Q: The starting design is an antibody Fv against the bacterial cold shock-like protein CspLA.

Target: MNKGTVKWFNADKGFGFITGEDGNDVFAHFSAIQGEGFKSLDEGQAVTFDVEEGQRGLQASNIVKD

Starting design: VH: QVQLQQSGPRLVRPSQTLSLTCAISGDSVTSQYYWWSWIRQSPSRGLEWLGRTLYAFLQFNDYAVSVKSRITVNPDTSRNQFTLQLNSVTPEDTALYYCARDNMYGSPRYSYLDYWGQGTLVTVSS VL: QSALTQPASVSGSPGQSITISCTGTSSDVDGYVGFSWYQQHPDKAPKVLLYENSKRPSGVSSRFSGSKSGNTASLTISGLQAEDQADYHCSSVIDDDIRVFGGGTKLTVL

Backbone model:
């Protein structure tokens, strides 16, 4: 389980990037956001997440808003 | 080193479709960190951004309002290239066309065009 | 719809410093936070000089510097050389998805 901060997220397109505590940016799609309600992230929001290897690079999974 | 090599016809008849191709070496059209853009240049309008594509989880596209109804930009993952199609051209579409890599890794608001193709002069004339 | 305004031309002598401005004119858009600058010699494709307002890519001389104040970006070329004679274009992204360019500035080195 990794900690990070949302770098940016485009709500209309449903994707963005999370900066991990290690300084690396990880792709985040809205379908990886856990919990109920509207699946979006806000710039600067603290999150926890897992990192998975996707076809086009590292992707966040199991994203939980703090 | 990233290089962009353009190809396509240089003369197109009015009302036809302008089609251009940009081949990528040193990078992948499927990179989730880069959009792939088309820009054109004419003496009367200077540089004009037309649109871009990103092939990440899904294909995403952004198009300039002035051409939104006529433009399509697509990746071709099998040939590592991307294409421009501009429908229903008129002589006002005569311009020097460029492809470019759009680096937005830091943020969309800070994106910039770090590698450019060599340019293709397209004339739209009877 | 926004536009970026640049002077049509500037000139300077070798060894001088010059500054080219680029001003976003629309207050109705969410943009003008990140400017980039491109140098274009005759019959050549543009080449990026600056990004994120002031950062230089590898291989770009430190004679090129940039800054931003409000909706106005500035490109400064110090120690002007004959090879700096070219067109200079500013660009920014508005609403996270629409790129706009300035009209371009022709720099003449006398």

How does it sit?

A: All structures and binding effects here are computed, not measured. Numbering runs sequentially along each chain. The VH loops cover the target's aromatic Trp8, Phe15, Phe17 and Phe27, while CDR-H1 and CDR-H2 also meet Arg56 in a target loop. This design is our initial reference.

Q: What does the first trial, VH Tyr55Arg/Tyr105Arg, do?

A: Predicted affinity decreases, so the reference stays. In CDR-H2, Tyr55 packs against and hydrogen-bonds to target Arg56; arginine instead puts a probably repulsive positive charge there. In CDR-H3, position 105 trades packing on target Asp25 for a backbone hydrogen bond to target Lys7.

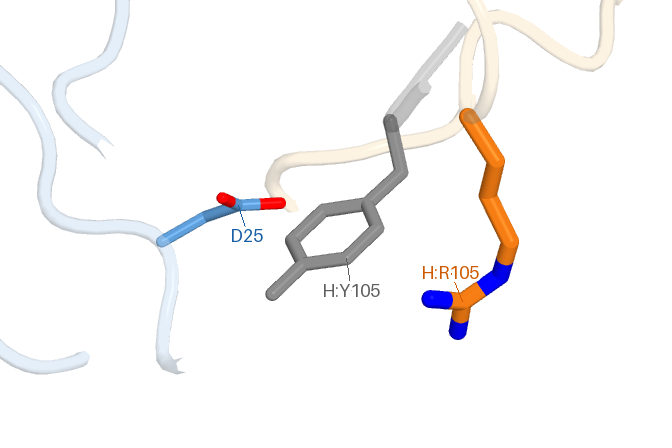
VH Tyr105Arg near target Asp25, with the old side chain gray, the new one orange and the target blue. Throughout, dashed lines are the polar contacts of just the one model drawn; a bond that most other predictions lack is treated as absent in the text.

Q: And VH Thr30His/Phe57Lys?

A: This is expected to be a weaker binder and is dropped. VH Thr30 only grazes target Arg56, but VH Phe57 lies against target Phe27 and His29. Losing that ring may matter, though neither new residue can be placed reliably.

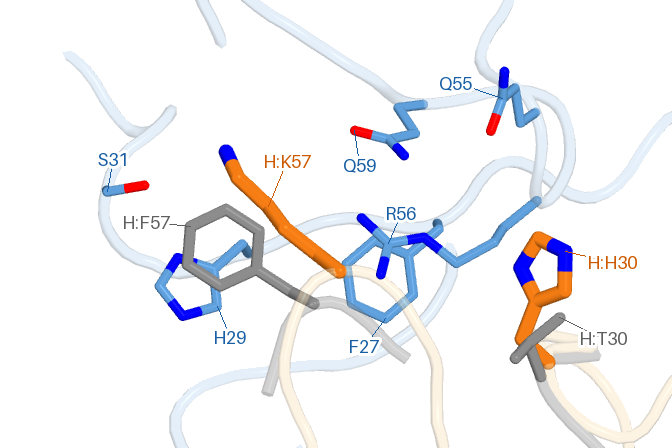
VH Thr30His/Phe57Lys with target Phe27, His29 and Arg56.

Q: What about VH Tyr105Arg/Ser107Gly?

A: Predicted binding is improved, making this the reference. The VH Arg105 backbone bonds to target Lys7 and Trp8, while VH Gly107, like serine, hardly touches Trp8. VH Met104 gains a backbone bond to target Trp8 and packing on Phe17. Glycine may help CDR-H3 settle, but neither substitution is tested alone.

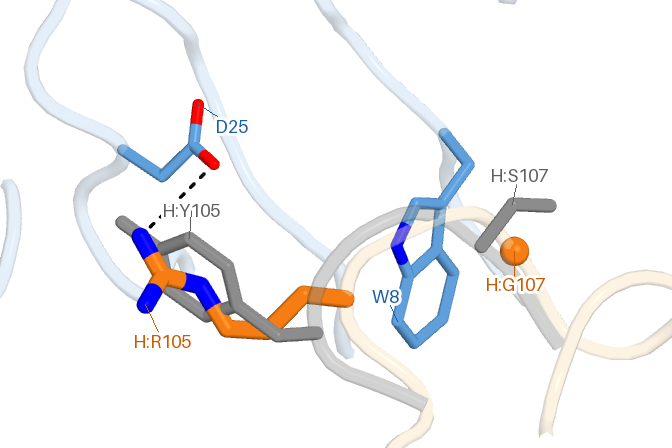
VH Tyr105Arg/Ser107Gly with target Trp8 and Asp25.

Q: How does VH Gln32Leu/Tyr55Leu fare?

A: Predicted affinity increases, and both are carried forward. In CDR-H1, Leu32 keeps glutamine's packing on target Phe27 and Arg56 and adds Gln59; a nonpolar side chain plausibly suits that aromatic neighbour. VH Leu55 gives up packing on target Arg56 but retains its backbone bond, and VH Thr30 and Tyr33 gain hydrogen bonds nearby.

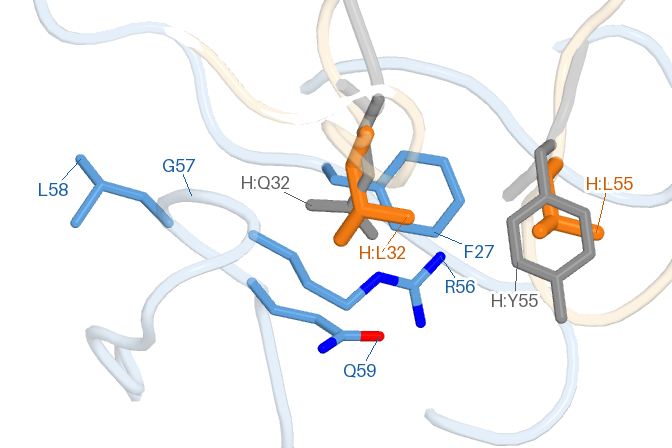
VH Gln32Leu/Tyr55Leu with target Phe27, Arg56 and Gln59.

Q: What comes of VH Asn103Asp/Pro108Trp?

A: Predicted affinity increases greatly, giving a new reference. Where proline meets only target Trp8, the broad tryptophan ring also reaches Asn10, Lys13 and Phe15. VH Met104 regains packing on target Phe15 and Phe17, lost in the previous trial. VH position 103 has no stable contact before or after, though it could act indirectly.

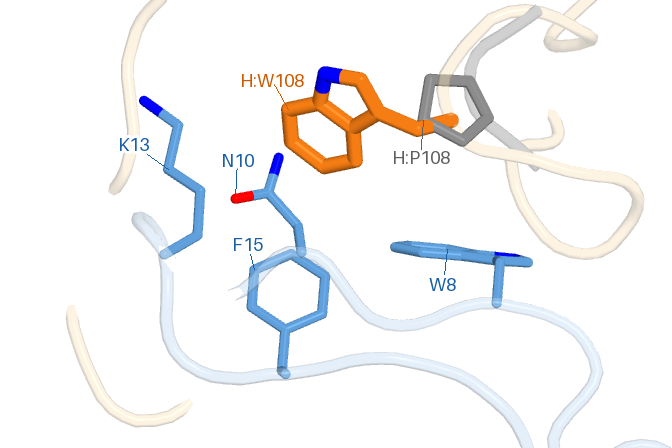
VH Pro108Trp with target Trp8, Asn10, Lys13 and Phe15.

Q: And VH Leu32Trp/Ala56Trp?

A: Predicted binding is sharply reduced, and the reference holds. Both tryptophans add contacts, but VH Phe57 loses target Phe15, Phe27 and His29, suggesting that the large rings crowd it out. VL Asp96 also approaches the like-charged target Asp12.

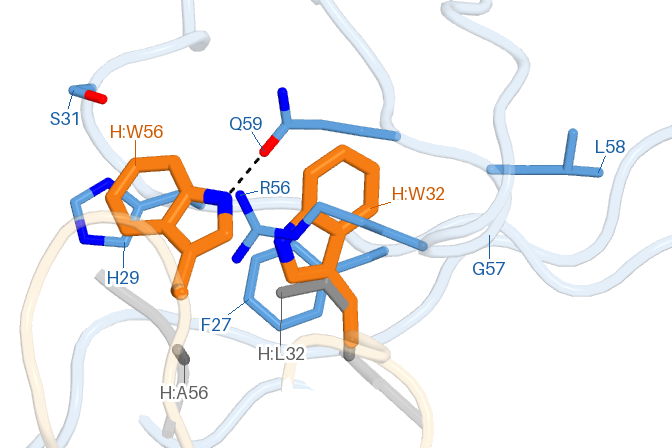
VH Leu32Trp/Ala56Trp with target Phe27, His29, Arg56 and Gln59.

Q: What happens with VH Leu32Ile/Leu54Thr?

A: A much weaker binder is expected, so neither is kept. VH Leu54 rests on target Phe15, whereas the smaller, polar threonine makes no lasting contact. VH Ile32 exchanges target Gln59 for Gly57, and VH Phe57 and Met104 lose aromatic contacts. Poorer hydrophobic coverage is a likely cause.

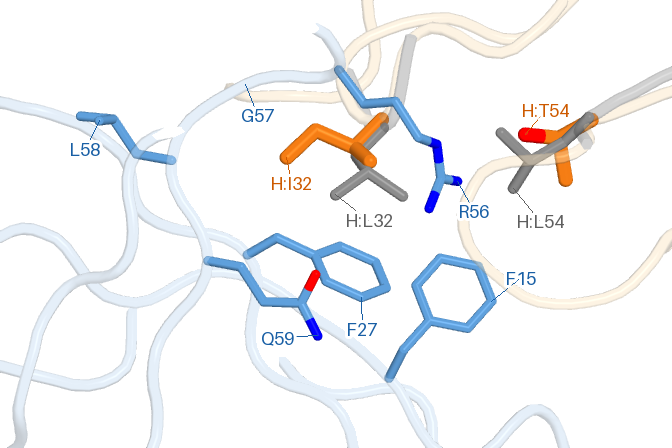
VH Leu32Ile/Leu54Thr with target Phe15, Phe27 and Arg56.

Q: What about VH Ser31Gly/Leu54Trp?

A: Predicted affinity decreases steeply, leaving the reference in place. VH position 31 skims target Arg56 either way. VH Trp54 keeps target Phe15 and adds Phe27, but VH Phe57 loses that ring and VH Asp62 loses its salt bridge to target Lys13. The added bulk may displace its neighbours.

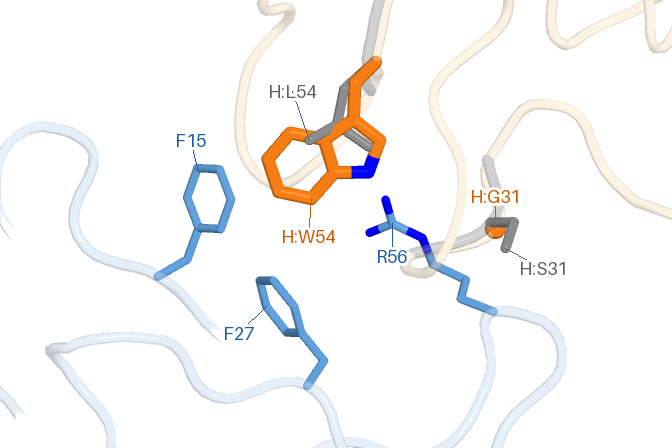
VH Ser31Gly/Leu54Trp with target Phe15, Phe27 and Arg56.

Q: And VH Ala56Leu/Trp108Pro?

A: This is expected to be a stronger binder and becomes the reference. VH Leu56 replaces alanine's backbone bond to target Arg56 with packing on Phe15 and Phe27. The restored VH Pro108 touches only target Trp8, VH Phe57 leaves target Phe27, and the VH Asp62 salt bridge goes. Leucine's fit against the rings may outweigh these losses.

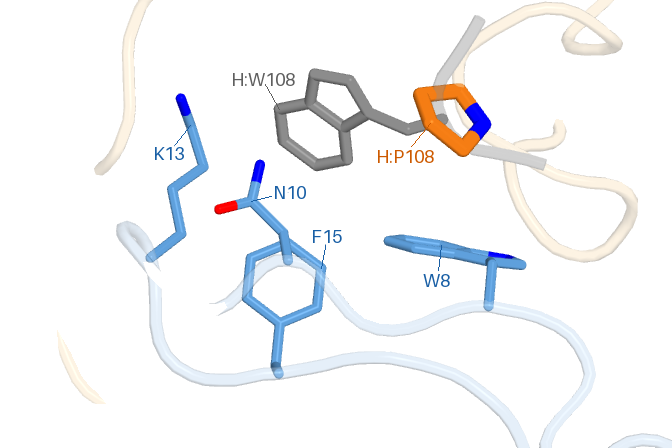
VH Trp108Pro with target Trp8, Asn10, Lys13 and Phe15.

Q: How does VH Met104Leu/Arg105Met do?

A: Predicted binding is greatly reduced, so the pair is discarded. Flexible VH Met104 lies across target Trp8, Phe15 and Phe17; branched leucine keeps only the backbone bond to Trp8, suggesting that shape matters here. VH Met105 retains target Phe17 but loses Asp25, whose charge complements arginine.

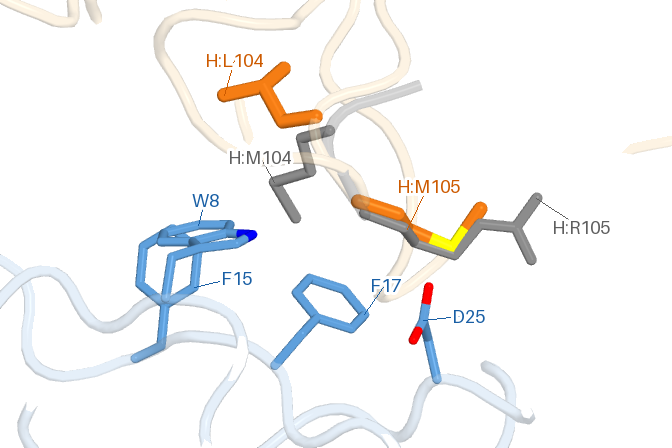
VH Met104Leu/Arg105Met with target Trp8, Phe15, Phe17 and Asp25.

Q: What does VH Leu32Ile/Gly106Tyr give?

A: A large decrease in predicted affinity, so the reference stands. VH Ile32 loses target Gln59 and the backbone bond with Arg56. VH Tyr106 packs against target Lys7, which glycine only brushes, but VH Arg105 leaves target Asp25. Either substitution could be responsible.

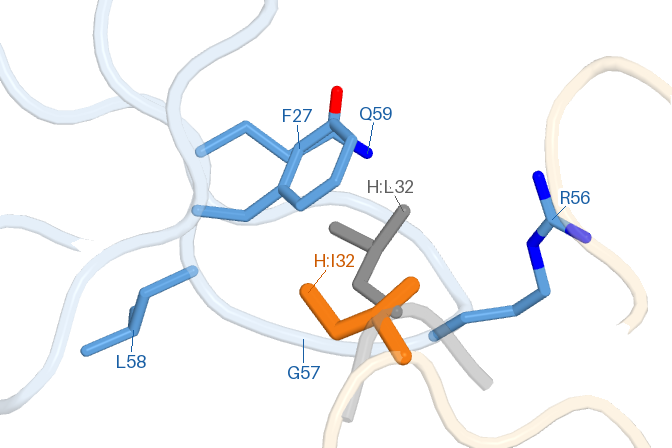
VH Leu32Ile with target Phe27, Arg56 and Gln59.

Q: And VH Ser31Arg/Arg105Gly?

A: This is expected to be a far weaker binder and is set aside. VH Arg31 gains a hydrogen bond to the backbone of target Gln55. VH Gly105 still bonds through its backbone but has no side chain to cover target Phe17 and Asp25. VH Phe57 and Phe60 also leave target Phe15, so lost packing probably dominates.

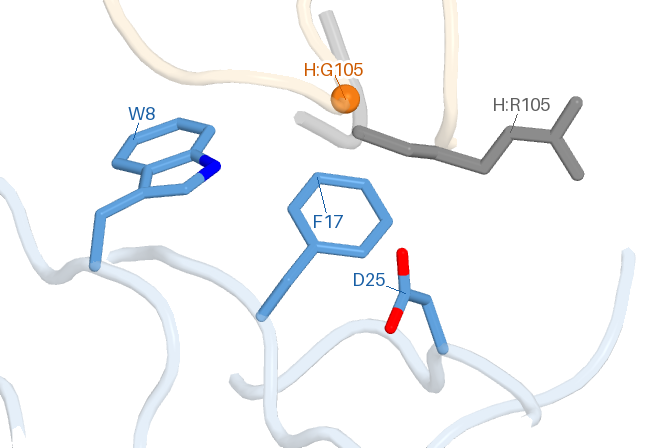
VH Arg105Gly with target Trp8, Phe17 and Asp25.

Q: What about VH Leu32Ile/Gly106Val?

A: Predicted binding is much reduced, and neither is adopted. VH Ile32 keeps leucine's contacts, and VH Val106, like glycine, scarcely meets target Lys7 and Trp8. The contacts do not explain this result, though both new side chains branch near the backbone and might strain their loops.

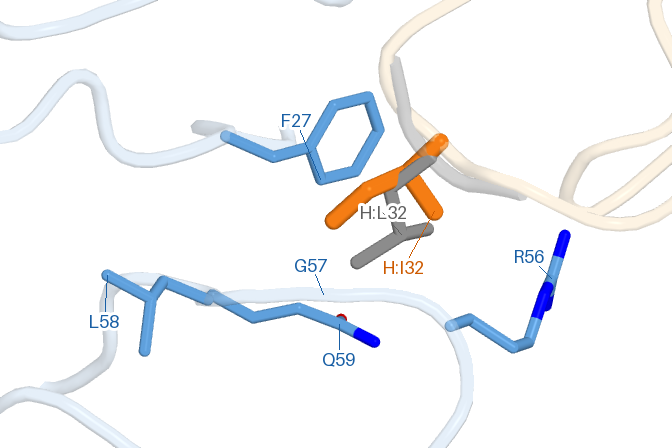
VH Leu32Ile with target Phe27, Arg56, Gly57 and Gln59.

Q: How does VH Leu32Asp/Met104Trp fare?

A: Predicted affinity decreases markedly, so the reference remains. VH Asp32 forms a salt bridge with target Arg56 and a hydrogen bond to Gln59, but packs less widely. VH Trp104 keeps methionine's aromatic partners yet loses the backbone bond to target Trp8, and VH Leu54 leaves target Phe15. Burying a charge or adding bulk could each be costly.

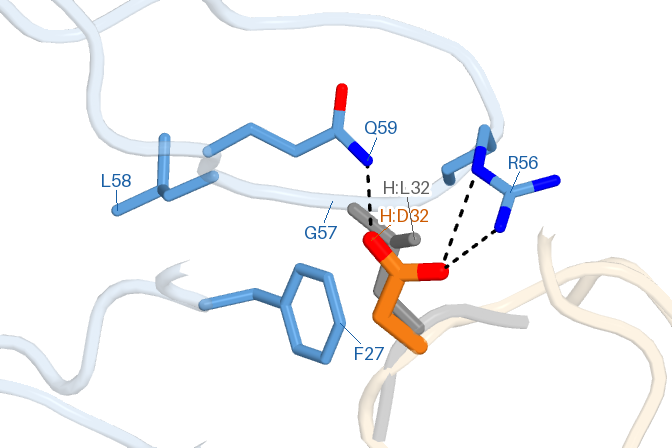
VH Leu32Asp with target Phe27, Arg56 and Gln59.

Q: And VH Met104Val/Gly107Phe?

A: Predicted binding is strongly reduced, and the pair is not kept. VH Val104 barely reaches target Trp8, losing methionine's packing and backbone bond. VH Phe107 adds packing on target Lys7 and Trp8, apparently too little to compensate.

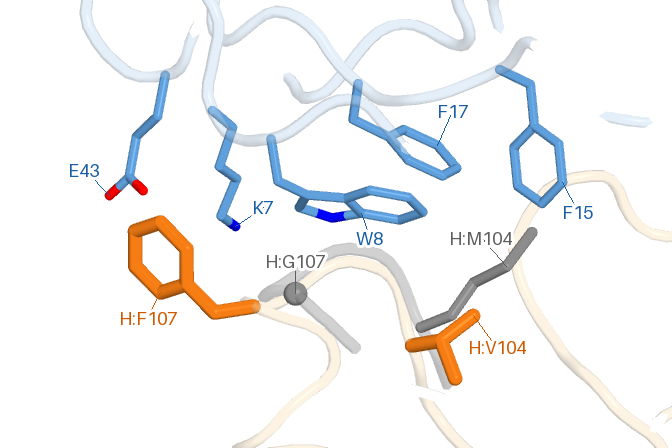
VH Met104Val/Gly107Phe with target Lys7, Trp8, Phe15 and Phe17.

Q: Which design is best overall?

A: The one carrying VH Gln32Leu/Tyr55Leu/Ala56Leu/Asn103Asp/Tyr105Arg/Ser107Gly. It is expected to be a much stronger binder than the start, and its interface is modelled with confidence.

Final design: VH: QVQLQQSGPRLVRPSQTLSLTCAISGDSVTSLYYWWSWIRQSPSRGLEWLGRTLLLFLQFNDYAVSVKSRITVNPDTSRNQFTLQLNSVTPEDTALYYCARDDMRGGPRYSYLDYWGQGTLVTVSS VL: QSALTQPASVSGSPGQSITISCTGTSSDVDGYVGFSWYQQHPDKAPKVLLYENSKRPSGVSSRFSGSKSGNTASLTISGLQAEDQADYHCSSVIDDDIRVFGGGTKLTVL

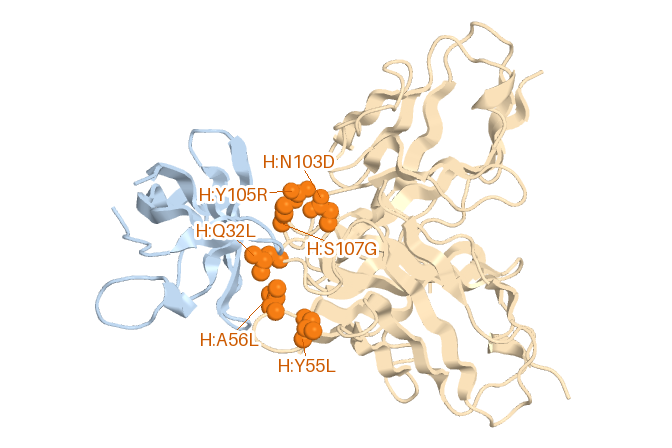
The final complex, with the target pale blue, the binder pale orange and side chains differing from the start as orange spheres.

Q: What does this target want from a binder?

A: The predictions favor medium-sized nonpolar side chains over its aromatic face: VH Leu32 on target Phe27, VH Leu54 on target Phe15, VH Leu56 on both, and VH Met104 across target Trp8, Phe15 and Phe17. VH Phe57 and Phe60 add aromatic cover, and the long, positive VH Arg105 lies along target Phe17 and Asp25. Backbone hydrogen bonds hold the loops to target Trp8 and Arg56.

Because substitutions come in pairs, lessons about single positions are inferences. Still, the predictions favor glycine at VH 106 and 107. They disfavor tryptophan at VH 32, 54, 56 or 104, isoleucine or aspartate at VH 32, branched residues at VH 104, threonine at VH 54, and positive charge at VH 55 or 57. Added contacts seem worthwhile only when the aromatic face stays well covered.